Engineer: The target is a DUF3168 domain-containing protein from Pseudomonadota.

Target sequence: MESESIVYGNIRDWPSDSAAESRLRRLLNRQVLDTLPSGDAWPFLGREMFSCCQQPGSGLYQTQVIHFGASYQTIEYEWKLWVAEFEALLKRLYWASAVVHLETELNGTHTFRWEAESESGLHSPQDGALRVRCAWEREGGLRG

Starting minibinder: MEELVLLIREPGFSVAVYRSGNYYIIEYTLYGPEVERIRQKVRGSFRNAKKVVRLIVETLRELVERAQ

All structures and binding effects here are computed, not measured.

In the first step, what does p.Glu34Arg + p.Lys41Glu + p.Leu55Phe do to the binder?

Analyst: It is far inferior by the score, and no reliable pose emerges. Originally, loop residue 34 grazes target Ser58, helical Leu55 rests on target Tyr8 and Gly9, and strand residue Lys41 pairs backbones with target Glu48. Glu41 might repel that acid, but no mutation is isolated. The start remains the reference.

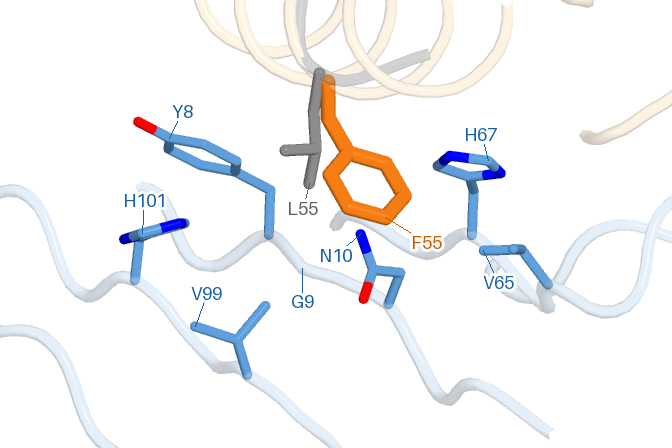
p.Leu55Phe overlaid on the earlier pose near target Tyr8 and Gly9, with old side chains gray, new ones orange and target residues blue. In every panel, a dashed line is a polar contact in that particular model; the description keeps to bonds found in a majority of the models.

Engineer: How about p.Leu30Glu + p.Gln40Arg?

Analyst: The pair badly underperforms in silico, leaving no dependable pose. In the reference's strands, Leu30 lies against target Tyr61, while Gln40 touches target Ser51 and His67 and hydrogen-bonds to the Met49 backbone. Burying charge at either site could be costly.

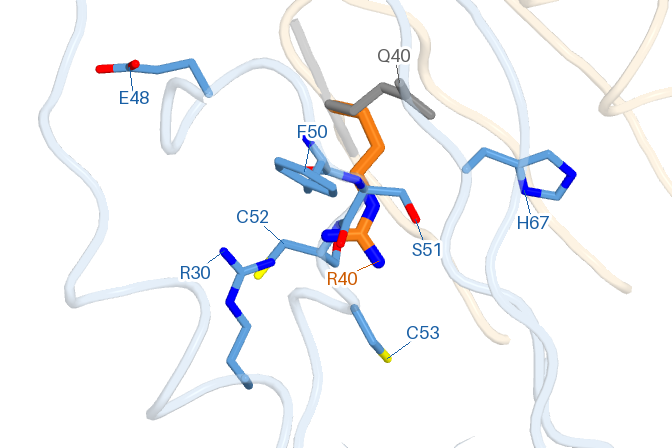
p.Gln40Arg overlaid on the earlier pose near target Ser51 and His67.

Engineer: And p.Gly44His + p.Glu62Asp?

Analyst: This is predicted to weaken binding greatly, with the pose uncertain. Histidine may crowd the binder's loop beside target Ser71, or the shorter aspartate may strain the salt bridge from its helix to target Arg12.

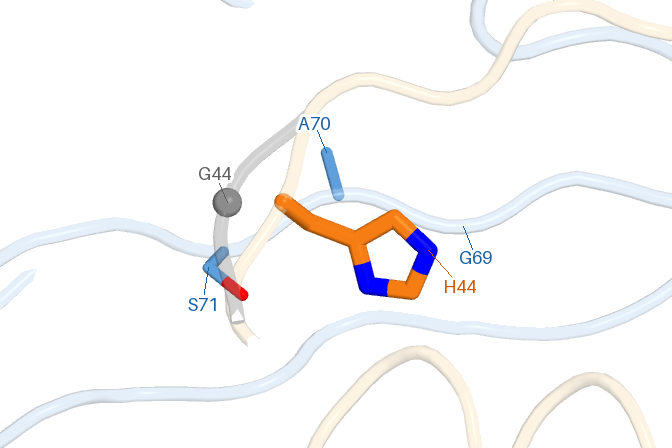
p.Gly44His overlaid on the earlier pose near target Gly69, Ala70 and Ser71.

Engineer: What comes of p.Tyr23His + p.Arg47Ile + p.Lys51Trp?

Analyst: It underperforms in silico. Strand position 23 has little contact to lose, but the helix gives up two salt bridges, Arg47 to target Glu4 and Lys51 to target Glu103. Trp51 lies against target Tyr8 and Glu103, which apparently does not compensate.

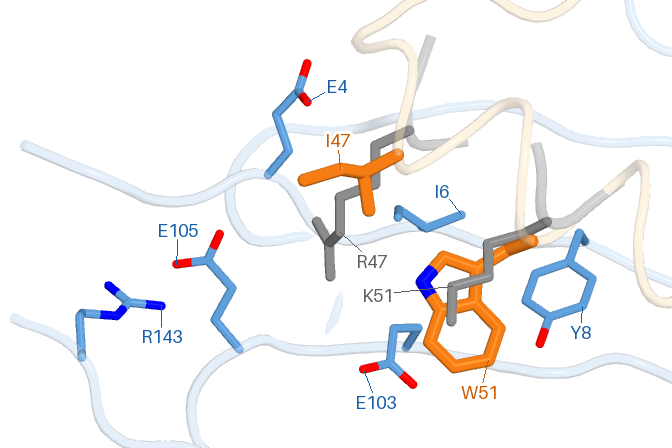
p.Lys51Trp and p.Arg47Ile with target Glu4, Ile6, Tyr8 and Glu103.

Engineer: What about p.Glu36Ser + p.Thr59Tyr?

Analyst: By the score it is far inferior, and its placement is unresolved. Binder strand residue Glu36 only brushes the target, whereas helical Thr59 hydrogen-bonds to target Arg12 and His67. Tyrosine may be too bulky for that polar site.

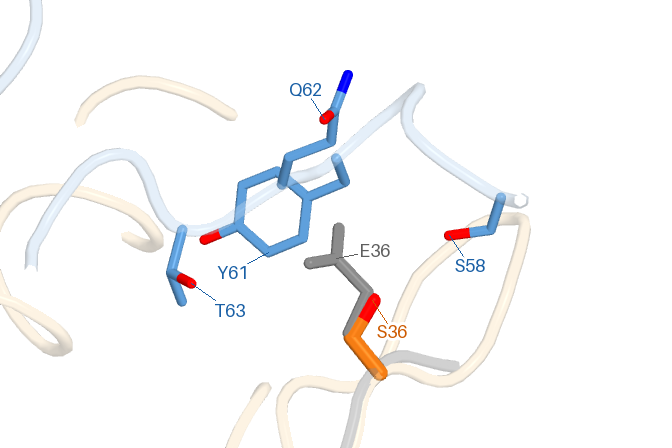
p.Glu36Ser overlaid on the earlier pose near target Ser58 and Tyr61.

Engineer: How does p.Glu34Leu + p.Leu55Phe + p.Thr59Asp fare?

Analyst: It is predicted to strengthen binding greatly and becomes the reference. Phe55 keeps leucine's contacts and extends across the target's sheet to Asn10, His67 and His101. Asp59 forms a salt bridge with target Arg12 and hydrogen-bonds to Asn10 and His67, while Leu34 remains peripheral. The two helix mutations probably matter most, and Phe55 alone seems unlikely to explain the first step.

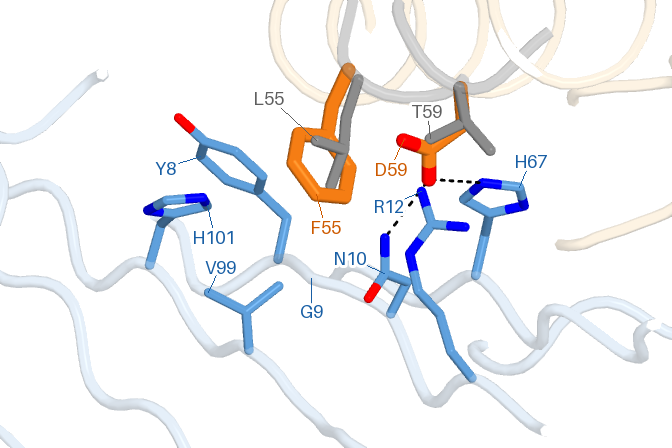
p.Leu55Phe and p.Thr59Asp with target Tyr8, Asn10, Arg12, His67 and His101.

Engineer: What happens with p.Tyr28Phe + p.Phe55Ala + p.Asp59Glu?

Analyst: It heavily underperforms in silico. Strand residue 28 loses its hydroxyl and its hydrogen bond to target His67, and Ala55 gives up nearly all the ring's packing. The longer Glu59 still pairs with target Arg12 but drops the bonds to Asn10 and His67. Any of these losses could contribute.

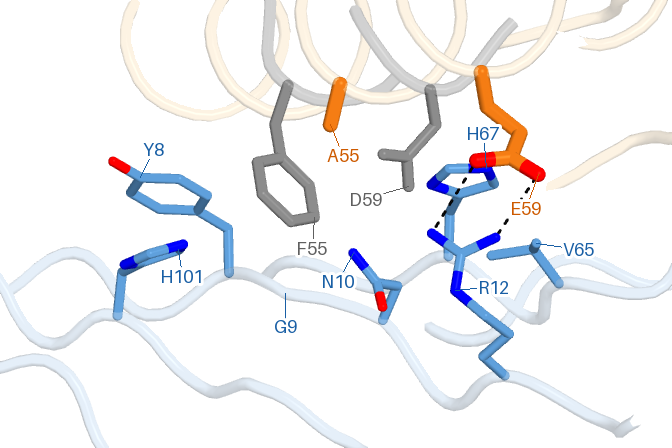
p.Asp59Glu and p.Phe55Ala with target Tyr8, Asn10, Arg12 and His67.

Engineer: And p.Glu36Asp + p.Ile56Gln?

Analyst: Binding is predicted to weaken sharply. Binder residue 36 makes only glancing contacts either way. Helical Gln56 still touches target His67, but binder Tyr28 loses its hydrogen bond there and Gln40 its packing. A polar group at 56 may unsettle that cluster.

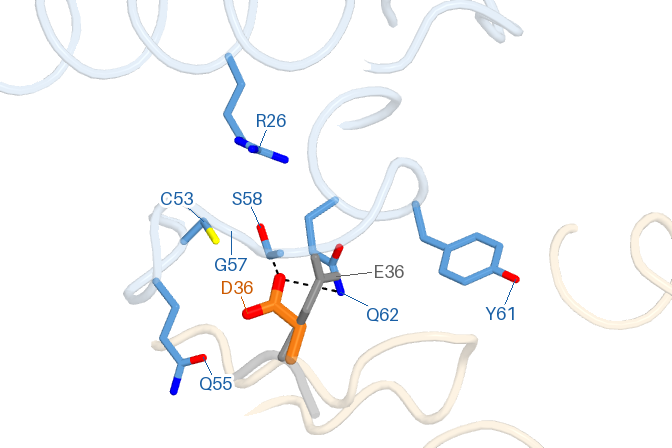
p.Glu36Asp with target Cys53, Gln55, Ser58 and Tyr61.

Engineer: What does p.Gln40Ile + p.Ser45Asn + p.Asn48Leu give?

Analyst: A design inferior by the score. Ile40 adds packing with target Met49 and Phe50, and helical Leu48 with Tyr8 and Ala70. However, Leu48 cannot keep asparagine's hydrogen bonds to target Glu4 and Ser71, and loop residue 45 loses its backbone bond to Glu4. The polar losses may outweigh the packing.

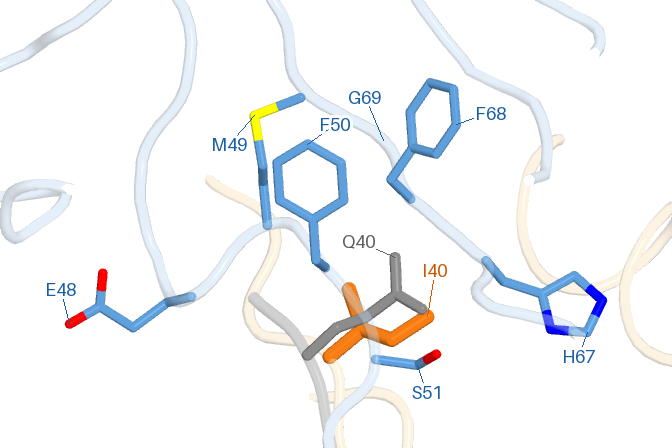
p.Gln40Ile with target Met49, Phe50, Ser51 and His67.

Engineer: What about p.Gln40Phe + p.Val42Phe?

Analyst: It outperforms in silico and is the new reference. Phe40 reaches beyond target Ser51 to Met49, Phe50 and Phe68. On the same strand, Phe42 settles against target Ile6, Gly69 and Ala70, which valine scarcely reaches. The rings plausibly fill space over these small and nonpolar residues, though their shares are unknown.

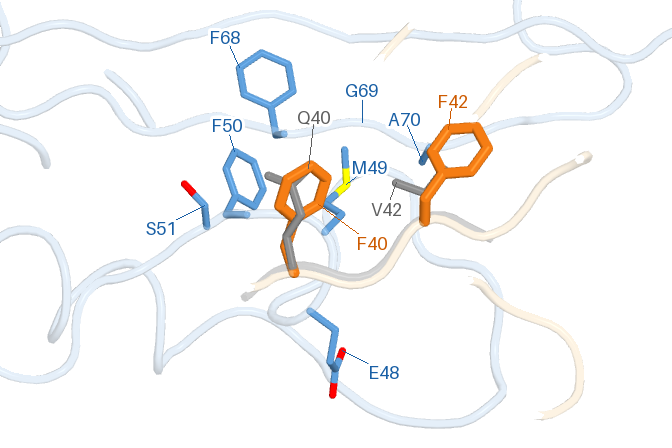
p.Gln40Phe and p.Val42Phe with target Met49, Phe50, Phe68, Gly69 and Ala70.

Engineer: And p.Glu36Met + p.Ser45Gly?

Analyst: The score is essentially unchanged, so the reference stays. Met36 trades a hydrogen bond to the target's Leu60 backbone for packing on Gln62 and Thr63. Gly45 gives up serine's bonds to target Glu4, so those appear dispensable here.

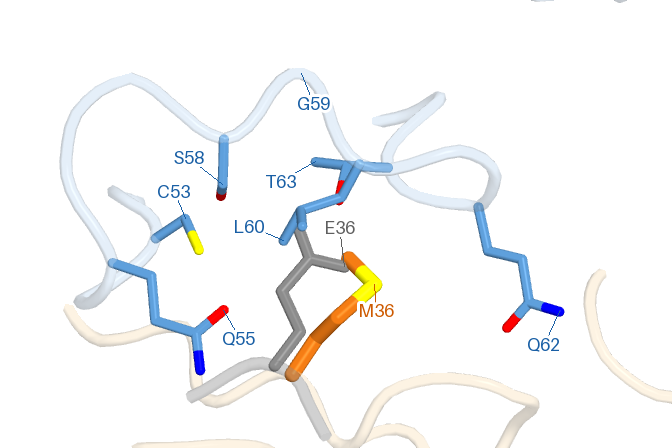
p.Glu36Met with target Leu60, Gln62 and Thr63.

Engineer: How does p.Lys41Gln + p.Ile56Val compare?

Analyst: It is superior by the score and carries forward. Gln41 retains the backbone pairing with target Glu48, and the smaller, still nonpolar Val56 stays against target His67. Binder Phe40 now touches His67 too, but the contacts do not clearly explain the gain.

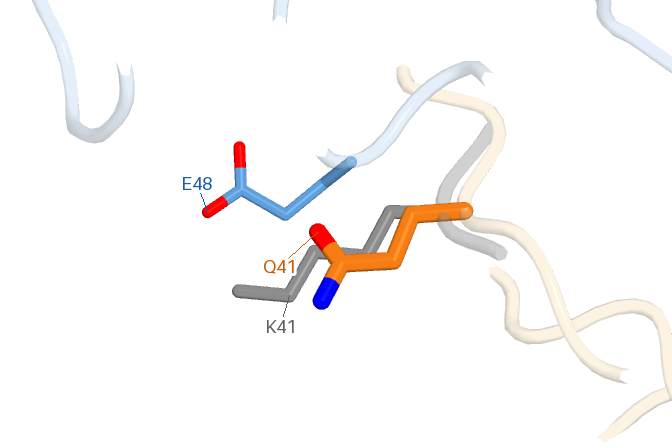
p.Lys41Gln with target Glu48.

Engineer: What follows from p.Phe40Tyr + p.Val64Ile?

Analyst: Predicted binding is about the same, and neither is kept. Tyr40 meets the same target residues as phenylalanine, suggesting the ring is what counts. Helix position 64 goes from grazing target Tyr61 to no lasting contact.

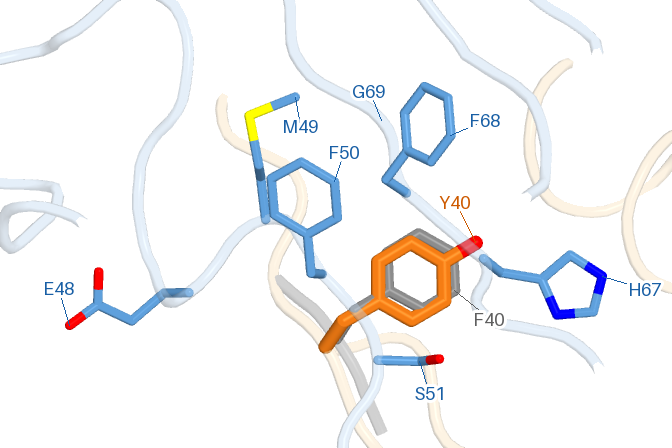
p.Phe40Tyr with target Met49, Phe50, Ser51, His67 and Phe68.

Engineer: And p.Glu36Asp + p.Arg37Val?

Analyst: It ties in silico, leaving the reference in place. Val37 preserves the strand pairing with target Gln54, which runs through the backbone. Asp36 loses bonds to the target's Ser58 and Gln62 backbones without evident cost. That tolerance points toward Gln56 in the eighth step, although the background differs.

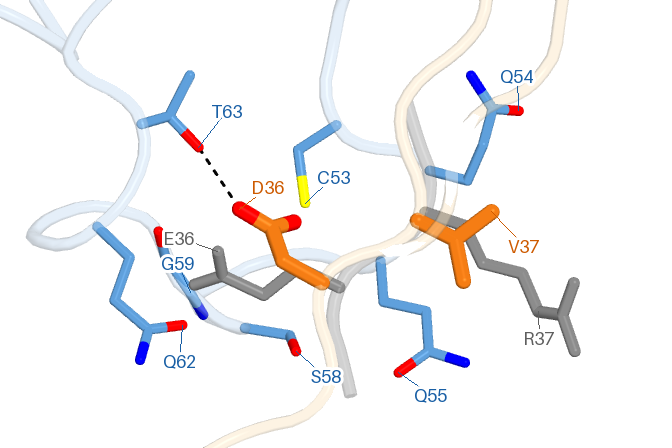
p.Glu36Asp and p.Arg37Val with target Gln54, Ser58, Gly59 and Gln62.

Engineer: What about p.Leu7Lys + p.Leu34Glu?

Analyst: The score hardly moves, and the reference holds. Binder strand position 7 stays off the interface, and restoring Glu34 merely loosens contact with target Ser58. Leu34 therefore probably adds little to the sixth step's gain.

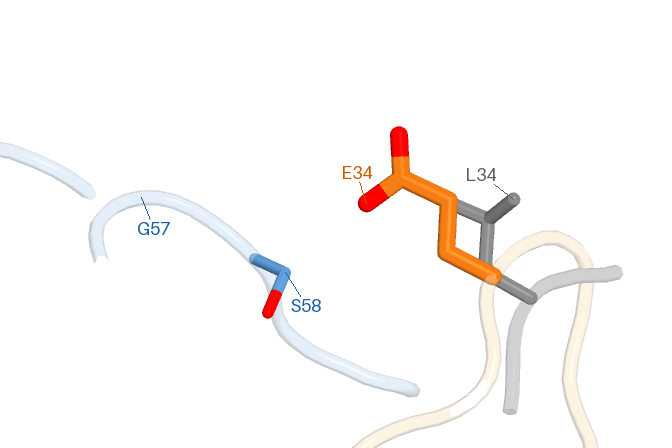
p.Leu34Glu with target Gly57 and Ser58.

Engineer: And p.Gln41Arg + p.Asn48Ala?

Analyst: No real change in binding is predicted, so neither is adopted. Arg41 keeps the backbone pairing and adds a salt bridge to target Asp40, while Ala48 loses the hydrogen bond to target Glu4. These may cancel, or both may be minor.

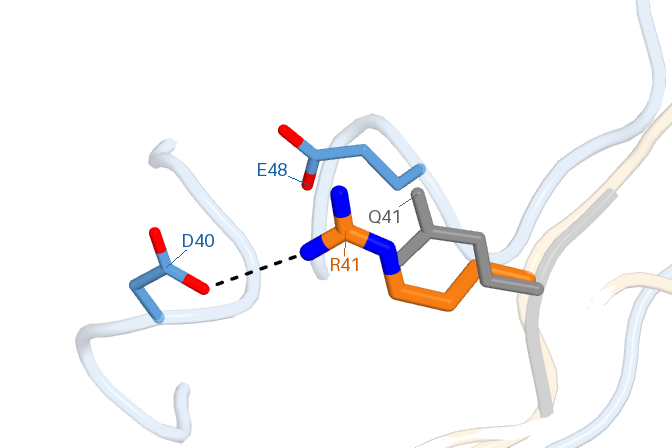
p.Gln41Arg with target Asp40 and Glu48.

Engineer: Which design is best overall?

Analyst: The twelfth step's, far superior to the start by the score, with a confidently modelled interface. It carries p.Glu34Leu + p.Gln40Phe + p.Lys41Gln + p.Val42Phe + p.Leu55Phe + p.Ile56Val + p.Thr59Asp.

Final sequence: MEELVLLIREPGFSVAVYRSGNYYIIEYTLYGPLVERIRFQFRGSFRNAKKVVRFVVEDLRELVERAQ

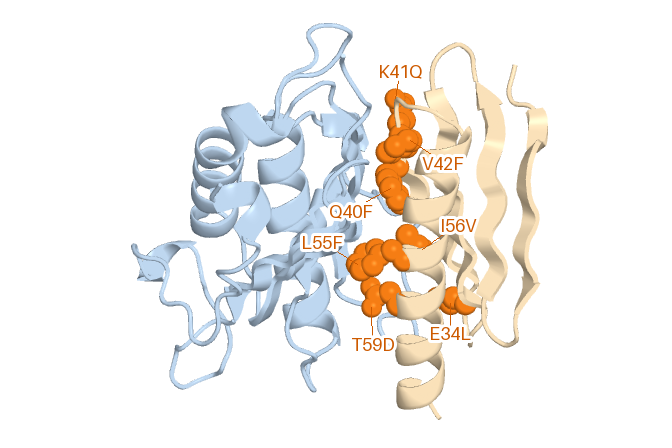
The final complex, with the target pale blue, the binder pale orange and side chains differing from the start as orange spheres.

Engineer: What does this target want from a binder?

Analyst: The predictions favor a strand whose residues 37, 39 and 41 pair backbones with target Gln54, Cys52 and Glu48, with aromatic rings at 40 and 42. On the helix, they favor phenylalanine at 55 over target Tyr8 and His101, a compact nonpolar residue at 56, and aspartate at 59 among target Asn10, Arg12 and His67. Binder Tyr28, Arg47, Lys51 and Glu62 supply polar contacts that look worth keeping, while 34 and 36 seem permissive.

They disfavor arginine at 40, glutamate at 30 or 41, alanine at 55, glutamine at 56, longer side chains at 59, and exchanging the helix's salt bridges for nonpolar bulk. Each warning is an inference from mutations made together.